Engineer: The surface our minibinder covers is a loop and an adjoining helix, each carrying a tryptophan, on a bacterial sulfurtransferase of the TusA family.

Target: MFTQIGSRLEHFVEEKTKADKILDARGWSCPWCILKAESLLRLMEPGKVLEVLVTDPQIIRDLPSVLRQSNDQLIKVDQQRELYRLYVRRGEQKLSGA

Starting binder: PSEALREIRRLYREFMQRRSTLREALEILREMRRIVRGNPDLRREVERNMRTLREYGSRFSDEELQAGMRYVLERIIRRLAAQ

Structure prediction before any mutation:
């Protein structure tokens, strides 16, 4: 569930983003965290949210292009020290036969 | 190009022409570690990949292993070529 805290111009209060699935990939080297996240997203219904926990900063550089190819959306990124907490929404997908 | 770069490029071509099992991915990573042993940063990068696959490799399909190994090999190639 996505919570929005009004529209006034002020310091942003952290929104609590609810995830439908969690991938804990702390300590994994990229690309492995990204590849597993992709696999999990493929199994999720559109609109569902995957939370991904990683400690490799390379994910910030690599994930956006991967998500563009799949029409998935990176909707939130939190960083606390070495931990990256990412929220990715499964987008609408166009099936090409098989 | 450096000897390490030539060796990694050969390994990349050979790997891309065969099925990617976890055992084969780990064997390739061991060979990469040997080839880059004189470069501590690259050796540590390869070792991080080895640890990830040793601990979590059974979670990946052969297709995912092939895609991941392609990324790792290409990244090492880029870093060697930039030296």
């Amino acid at each position: 569930m996505f919570t929005q805290i009004g529209s006034r111009l002020e310091h942003f209060v952290e929104e609590k983003t609810k995830a439908d699935k969690i991938l804990d990939a702390r300590g994994w080297s990229c690309p492995w965290c990204i590849l597993k996240a992709e696999s999990l997203l493929r199994l999720m219904e559109p609109g569902k949210v995957l939370e991904v926990l990683v400690t490799d900063p390379q994910i910030i550089r690599d994930l956006p292009s991967v998500l563009r190819q799949s029409n998935d959306q990176l909707i939130k990124v939190d960083q606390q020290r070495e931990l990256y907490r990412l929220y990715v929404r499964r987008g609408e997908q166009k099936l090409s036969g098989a | 190009p450096s000897e390490a770069l030539r060796e990694i490029r050969r390994l990349y071509r050979e790997f891309m022409q065969r099925r990617s099992t976890l055992r084969e991915a780990l064997e390739i990573l061991r060979e990469m570690r040997r080839i880059v042993r004189g470069n501590p940063d690259l050796r540590r990068e390869v070792e991080r990949n080895m640890r990830t696959l040793r601990e979590y490799g059974s979670r990946f399909s052969d297709e995912e292993l092939q895609a991941g190994m392609r990324y790792v090999l290409e990244r090492i190639i880029r870093r060697l070529a930039a030296q």

Analyst: Target Trp28 and Trp32 dominate that patch, with Pro31 and Leu35 adding nonpolar surface and Ser29, Lys36, Ser39 and Asp62 offering polar partners. The binder meets it with helices 3 and 4 and their connecting loop. All structures and binding changes here are computed, not measured.

Engineer: The first candidate is Leu26Ile + Arg48Ala + Asn49Ser. In binder helix 3, Arg48 grazes target Ser29 and Asn49 hydrogen-bonds to target Trp32. Leu26, in helix 2, has no steady contact. What happens?

Analyst: It is predicted to bind better and becomes the current lead, on which further substitutions are made. Ala48 forms a backbone hydrogen bond to Ser29, and binder Thr52 gains a bond there too. Ser49 keeps the Trp32 bond and also rests against that residue. Smaller side chains may let the helix settle closer, though no substitution is isolated.

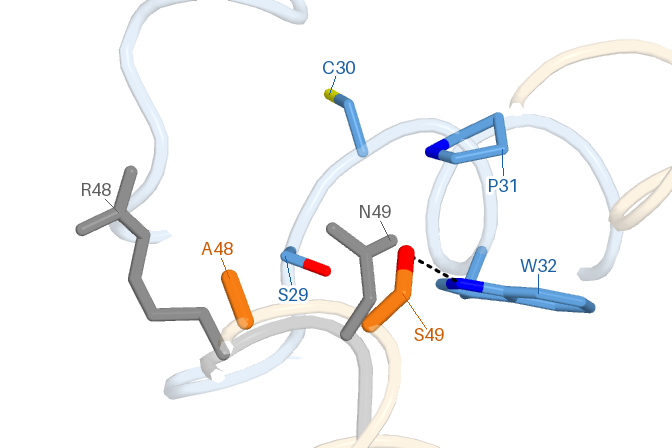
Asn49Ser and Arg48Ala near target Ser29 and Trp32, with old side chains gray, new ones orange and target residues blue. Dashes in these pictures mark polar contacts in a single prediction; the text follows the consensus of the predictions, so the two can differ.

Engineer: What about Leu53Phe + Arg75Lys? Leu53, in helix 3, lies against target Trp32, while Arg75, in helix 4, has no stable partner.

Analyst: The calculation strongly disfavors it. Phe53 still meets Trp32, and Lys75 gains a salt bridge to target Asp62. The contacts don't explain the loss, though phenylalanine may be too bulky here.

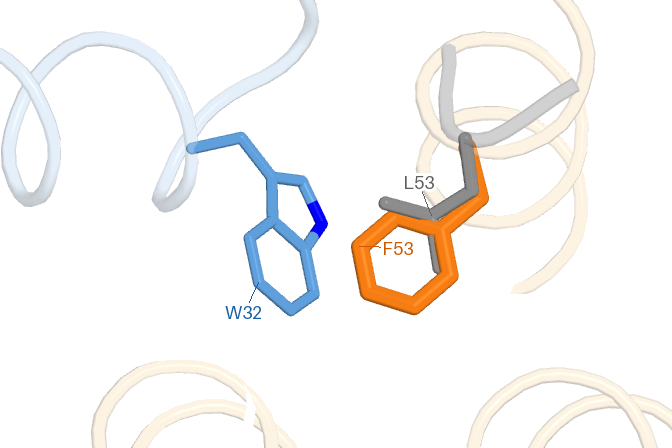
Leu53Phe beside target Trp32.

Engineer: And Phe60Tyr + Glu64Met? From the binder's loop, Phe60 touches target Trp28, Trp32 and Lys36. Glu64, in helix 4, forms a salt bridge with Lys36 and a hydrogen bond with Ser39.

Analyst: Predicted binding is far worse. Tyr60 bonds to the Trp32 backbone, but Met64 merely leans on Lys36, and binder Arg59 loses its Trp28 and Lys36 contacts. Removing the charge pair and crowding the loop could both contribute.

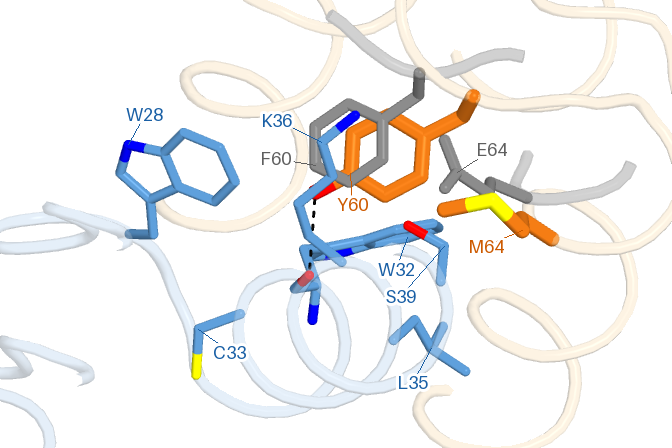
Glu64Met and Phe60Tyr with target Trp28, Trp32, Lys36 and Ser39.

Engineer: Phe60Met + Met69Tyr changes that same phenylalanine and a helix 4 methionine touching target Trp32. How does it fare?

Analyst: Predicted binding is about unchanged, so the current lead stays. Met60 reaches both tryptophans but not Lys36, and Tyr69 only brushes Trp32. Position 60 apparently needs no aromatic ring.

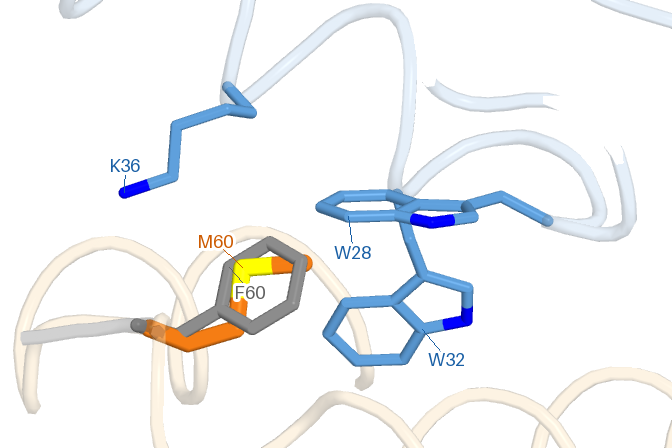
Phe60Met among target Trp28, Trp32 and Lys36.

Engineer: What does Leu53Ile + Arg75Ala do, replacing the leucine on target Trp32 and the unpartnered arginine?

Analyst: It is predicted to diminish binding. Ile53 still touches Trp32 and Ala75 has no partner, but binder Tyr71 loses its hydrogen bond to target Asp62. Leucine's shape may fit best, or Arg75 may help indirectly.

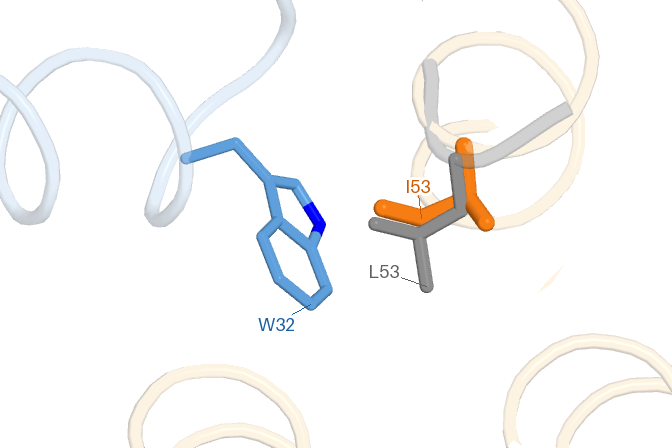
Leu53Ile beside target Trp32.

Engineer: How about Tyr56Met + Phe60Tyr? Tyr56, in helix 3, rests on target Trp28, which Phe60 also touches.

Analyst: This is heavily disfavored by the calculation. Met56 keeps the Trp28 contact, but Tyr60 gives it up while bonding to the Trp32 backbone, and binder Arg59 leaves Trp28 too. The added hydroxyl may displace the loop.

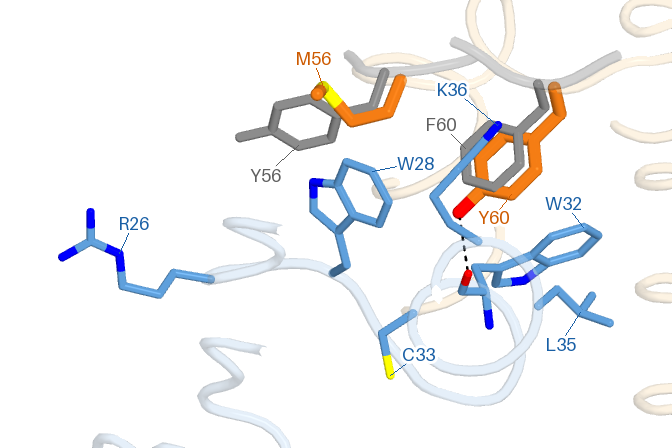
Phe60Tyr and Tyr56Met near target Trp28, Trp32 and Lys36.

Engineer: And Phe60Tyr + Tyr71Leu? Phe60 spans the tryptophans, while Tyr71, in helix 4, touches target Pro31 and bonds to Asp62.

Analyst: It is predicted to bind far worse. Leu71 keeps only Pro31. Tyr60 retains the old contacts and adds target Leu35 and the Trp32 backbone bond. That bond may not repay the cost of stripping water from a hydroxyl.

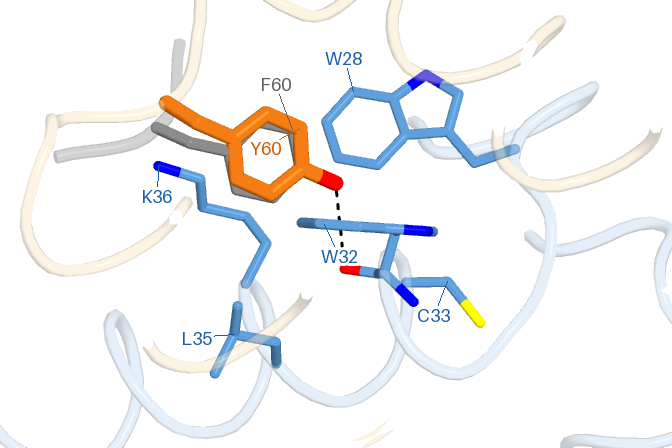
Phe60Tyr with target Trp28, Trp32, Leu35 and Lys36.

Engineer: Tyr56Trp + Phe60Tyr + Leu65His changes both rings on target Trp28, plus a helix 4 leucine that skims Trp32 in the current lead. What is the result?

Analyst: Predicted binding falls sharply. Trp56 and His65 keep similar contacts, Tyr60 bonds to the Trp32 backbone, and binder Arg59 loses Trp28. Tyr60 is the common suspect in these losses, though it never appears alone.

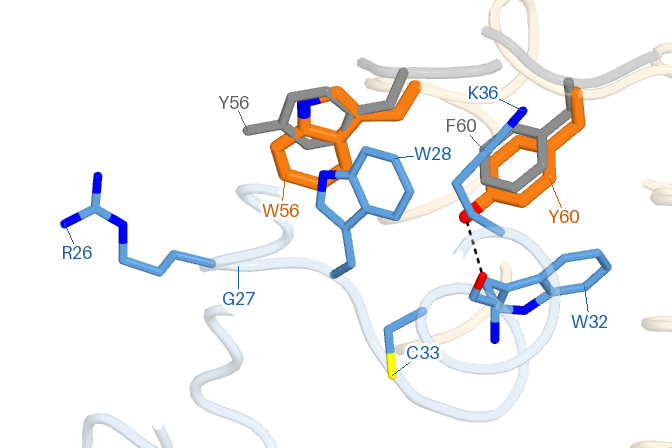
Phe60Tyr and Tyr56Trp near target Trp28, Trp32 and Lys36.

Engineer: What of Ala48Ser + Tyr71Asn? Ala48 bonds through its backbone to target Ser29, and Tyr71 meets Pro31 and Asp62.

Analyst: The calculation finds little difference, and neither substitution is kept. Ser48 preserves the backbone bond, while Asn71 touches Pro31 without bonding to Asp62. That suggests the Asp62 bond is dispensable.

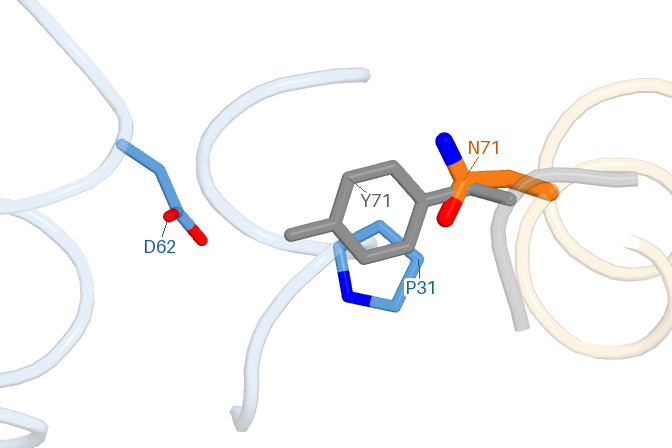
Tyr71Asn with target Pro31 and Asp62.

Engineer: And Tyr56Trp + Gly68Glu + Arg75Leu? Tyr56 lies on target Trp28, Arg75 lacks a partner, and Gly68, in helix 4, lightly contacts target Pro31, Trp32 and Leu35.

Analyst: The calculation strongly disfavors it and cannot place the binder reliably, so the new contacts are unknown. Glutamate may not fit where glycine lets the helix approach closely, but the other substitutions could share the blame.

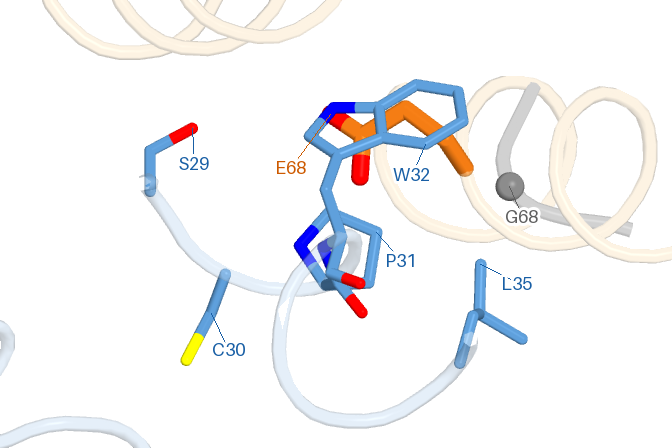
Gly68Glu, laid onto the earlier design's pose, near target Pro31, Trp32 and Leu35.

Engineer: How does Tyr56His + Phe60Leu do? Both old rings touch target Trp28, and Phe60 also reaches Trp32 and Lys36.

Analyst: It is predicted to boost binding, and both substitutions join the current lead. His56 stays on Trp28, and Leu60 spans the tryptophans without Lys36. Compact side chains may fit better around these large rings, though the credit belongs to the pair.

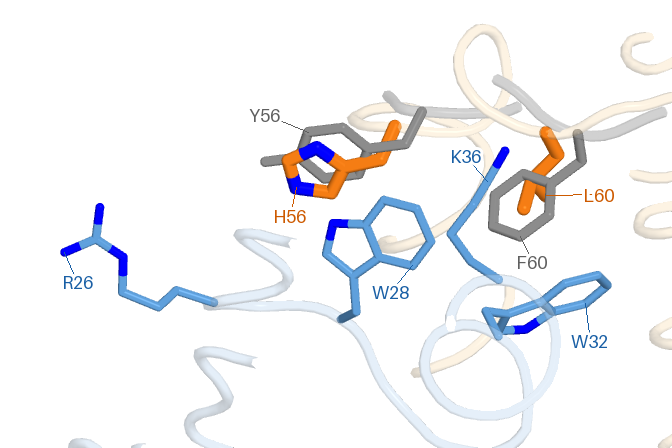
Phe60Leu and Tyr56His with target Trp28, Trp32 and Lys36.

Engineer: What about Leu60Phe + Tyr71Met? Leu60 touches both tryptophans, and Tyr71 now contacts only target Pro31.

Analyst: It is predicted to bind worse. Phe60 regains target Lys36, Met71 adds Leu35, and binder His56 hydrogen-bonds to Trp28, yet binder Glu64 no longer nestles against Lys36. Leucine may suit position 60 better, although Met71 clouds the comparison.

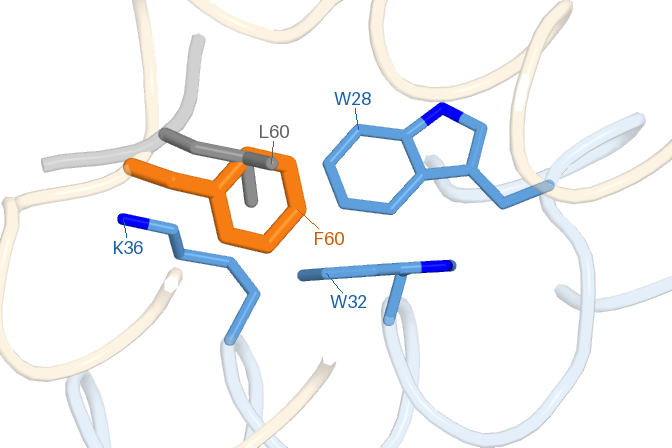
Leu60Phe among target Trp28, Trp32 and Lys36.

Engineer: And Arg10Ala + Glu55Asn, in helices 1 and 3, where neither residue steadily contacts the target?

Analyst: Predicted binding holds about level, and the current lead stands. The new residues make no lasting contact either, which probably explains it.

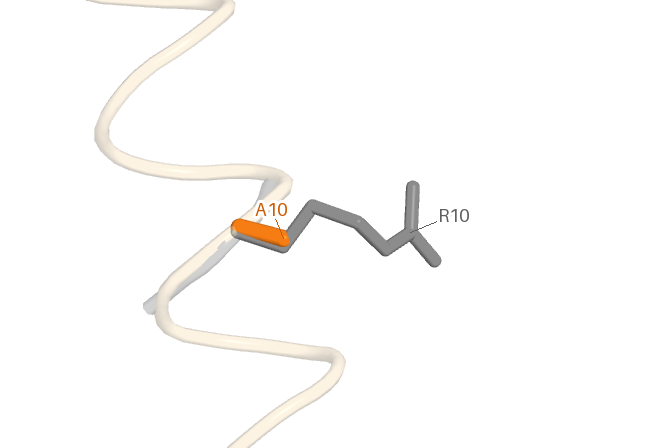
Arg10Ala, with no target residue close enough to draw.

Engineer: What happens with Arg59Gln + Tyr71Ile? Arg59, in helix 3, bonds to the target's Asp24 backbone, leans on Trp28, and bonds to Lys36 through its own backbone. Tyr71 sits against Pro31.

Analyst: The calculation has no clear preference, so neither is adopted. Gln59 loses only the Asp24 bond, and Ile71 adds target Leu35. Either both changes are minor or they offset each other.

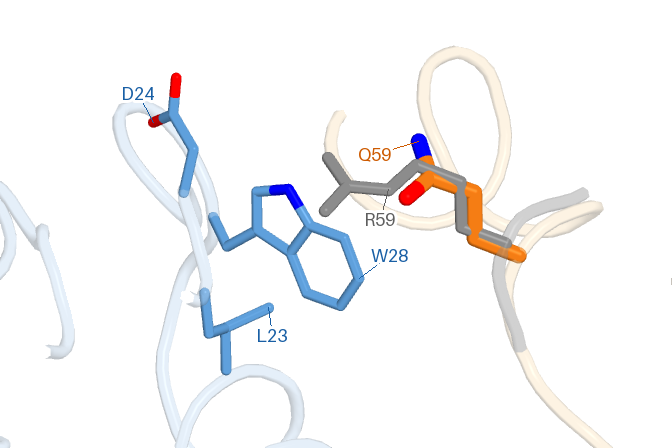
Arg59Gln near target Leu23, Asp24 and Trp28.

Engineer: How about Thr52Phe + Arg59Lys + Glu64Ile? Thr52, in helix 3, touches both tryptophans and hydrogen-bonds to target Ser29. Arg59 has the contacts just described, and Glu64 holds target Lys36 and Ser39.

Analyst: It is predicted to diminish binding greatly. Phe52 keeps the tryptophans but loses Ser29, Lys59 has no stable contact, and Ile64 makes only nonpolar contact with Leu35 and Ser39. Binder Ala48, Leu60 and Leu65 lose contacts too, suggesting that the polar anchors help seat the whole interface.

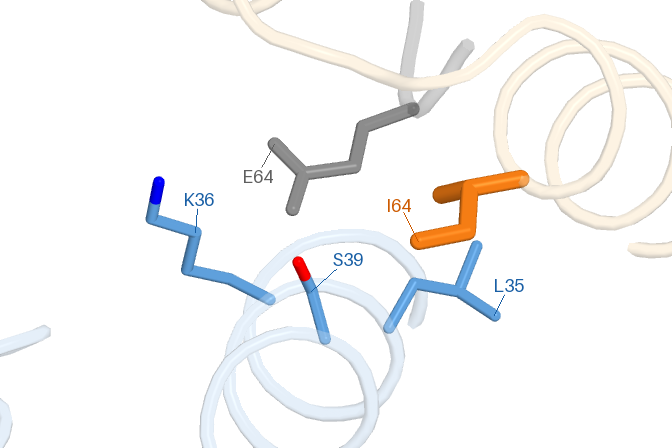
Glu64Ile with target Leu35, Lys36 and Ser39.

Engineer: And Asn39His + Arg59Gln + Tyr71Ile? Binder Asn39 is a loop residue without steady contact, Arg59 meets target Asp24, Trp28 and Lys36, and Tyr71 meets Pro31.

Analyst: Predicted binding is much the same, leaving the current lead in place. His39 finds no partner, Gln59 again drops Asp24, and Ile71 again adds Leu35. The histidine appears to matter little.

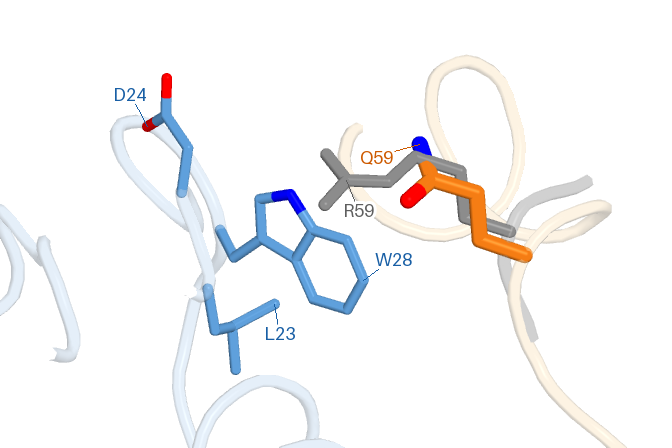
Arg59Gln beside target Leu23, Asp24 and Trp28.

Engineer: Which design comes out best overall?

Analyst: The one carrying Leu26Ile + Arg48Ala + Asn49Ser + Tyr56His + Phe60Leu. It is predicted to bind far better than the start, with a confidently modelled interface.

Final binder: PSEALREIRRLYREFMQRRSTLREAIEILREMRRIVRGNPDLRREVEASMRTLREHGSRLSDEELQAGMRYVLERIIRRLAAQ

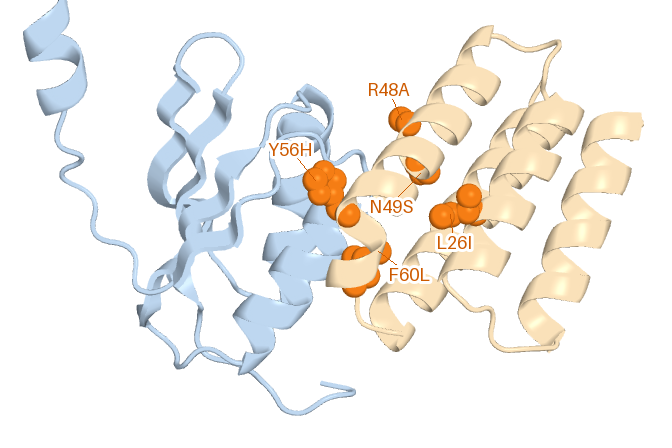
The final complex, with the target pale blue, the binder pale orange and side chains that differ from the start as orange spheres.

Engineer: So what does this target want from a binder?

Analyst: The predictions favor compact side chains around target Trp28 and Trp32: binder Leu53, His56 and Leu60, with small residues at 48 and 49. Nonpolar Leu65, Ala67, Met69 and Val72 extend the cover over target Trp32, Leu35 and Pro31. They also favor keeping the polar anchors, binder Thr52 to target Ser29 and binder Glu64 to target Lys36 and Ser39. Binder position 71 seems more tolerant.

They disfavor candidates with tyrosine at binder position 60, nonpolar replacements for those anchors, glutamate at 68, or changes to Leu53 and Arg75 together. Since the substitutions come in groups, each preference is an inference, and added contacts alone are a poor guide to predicted binding.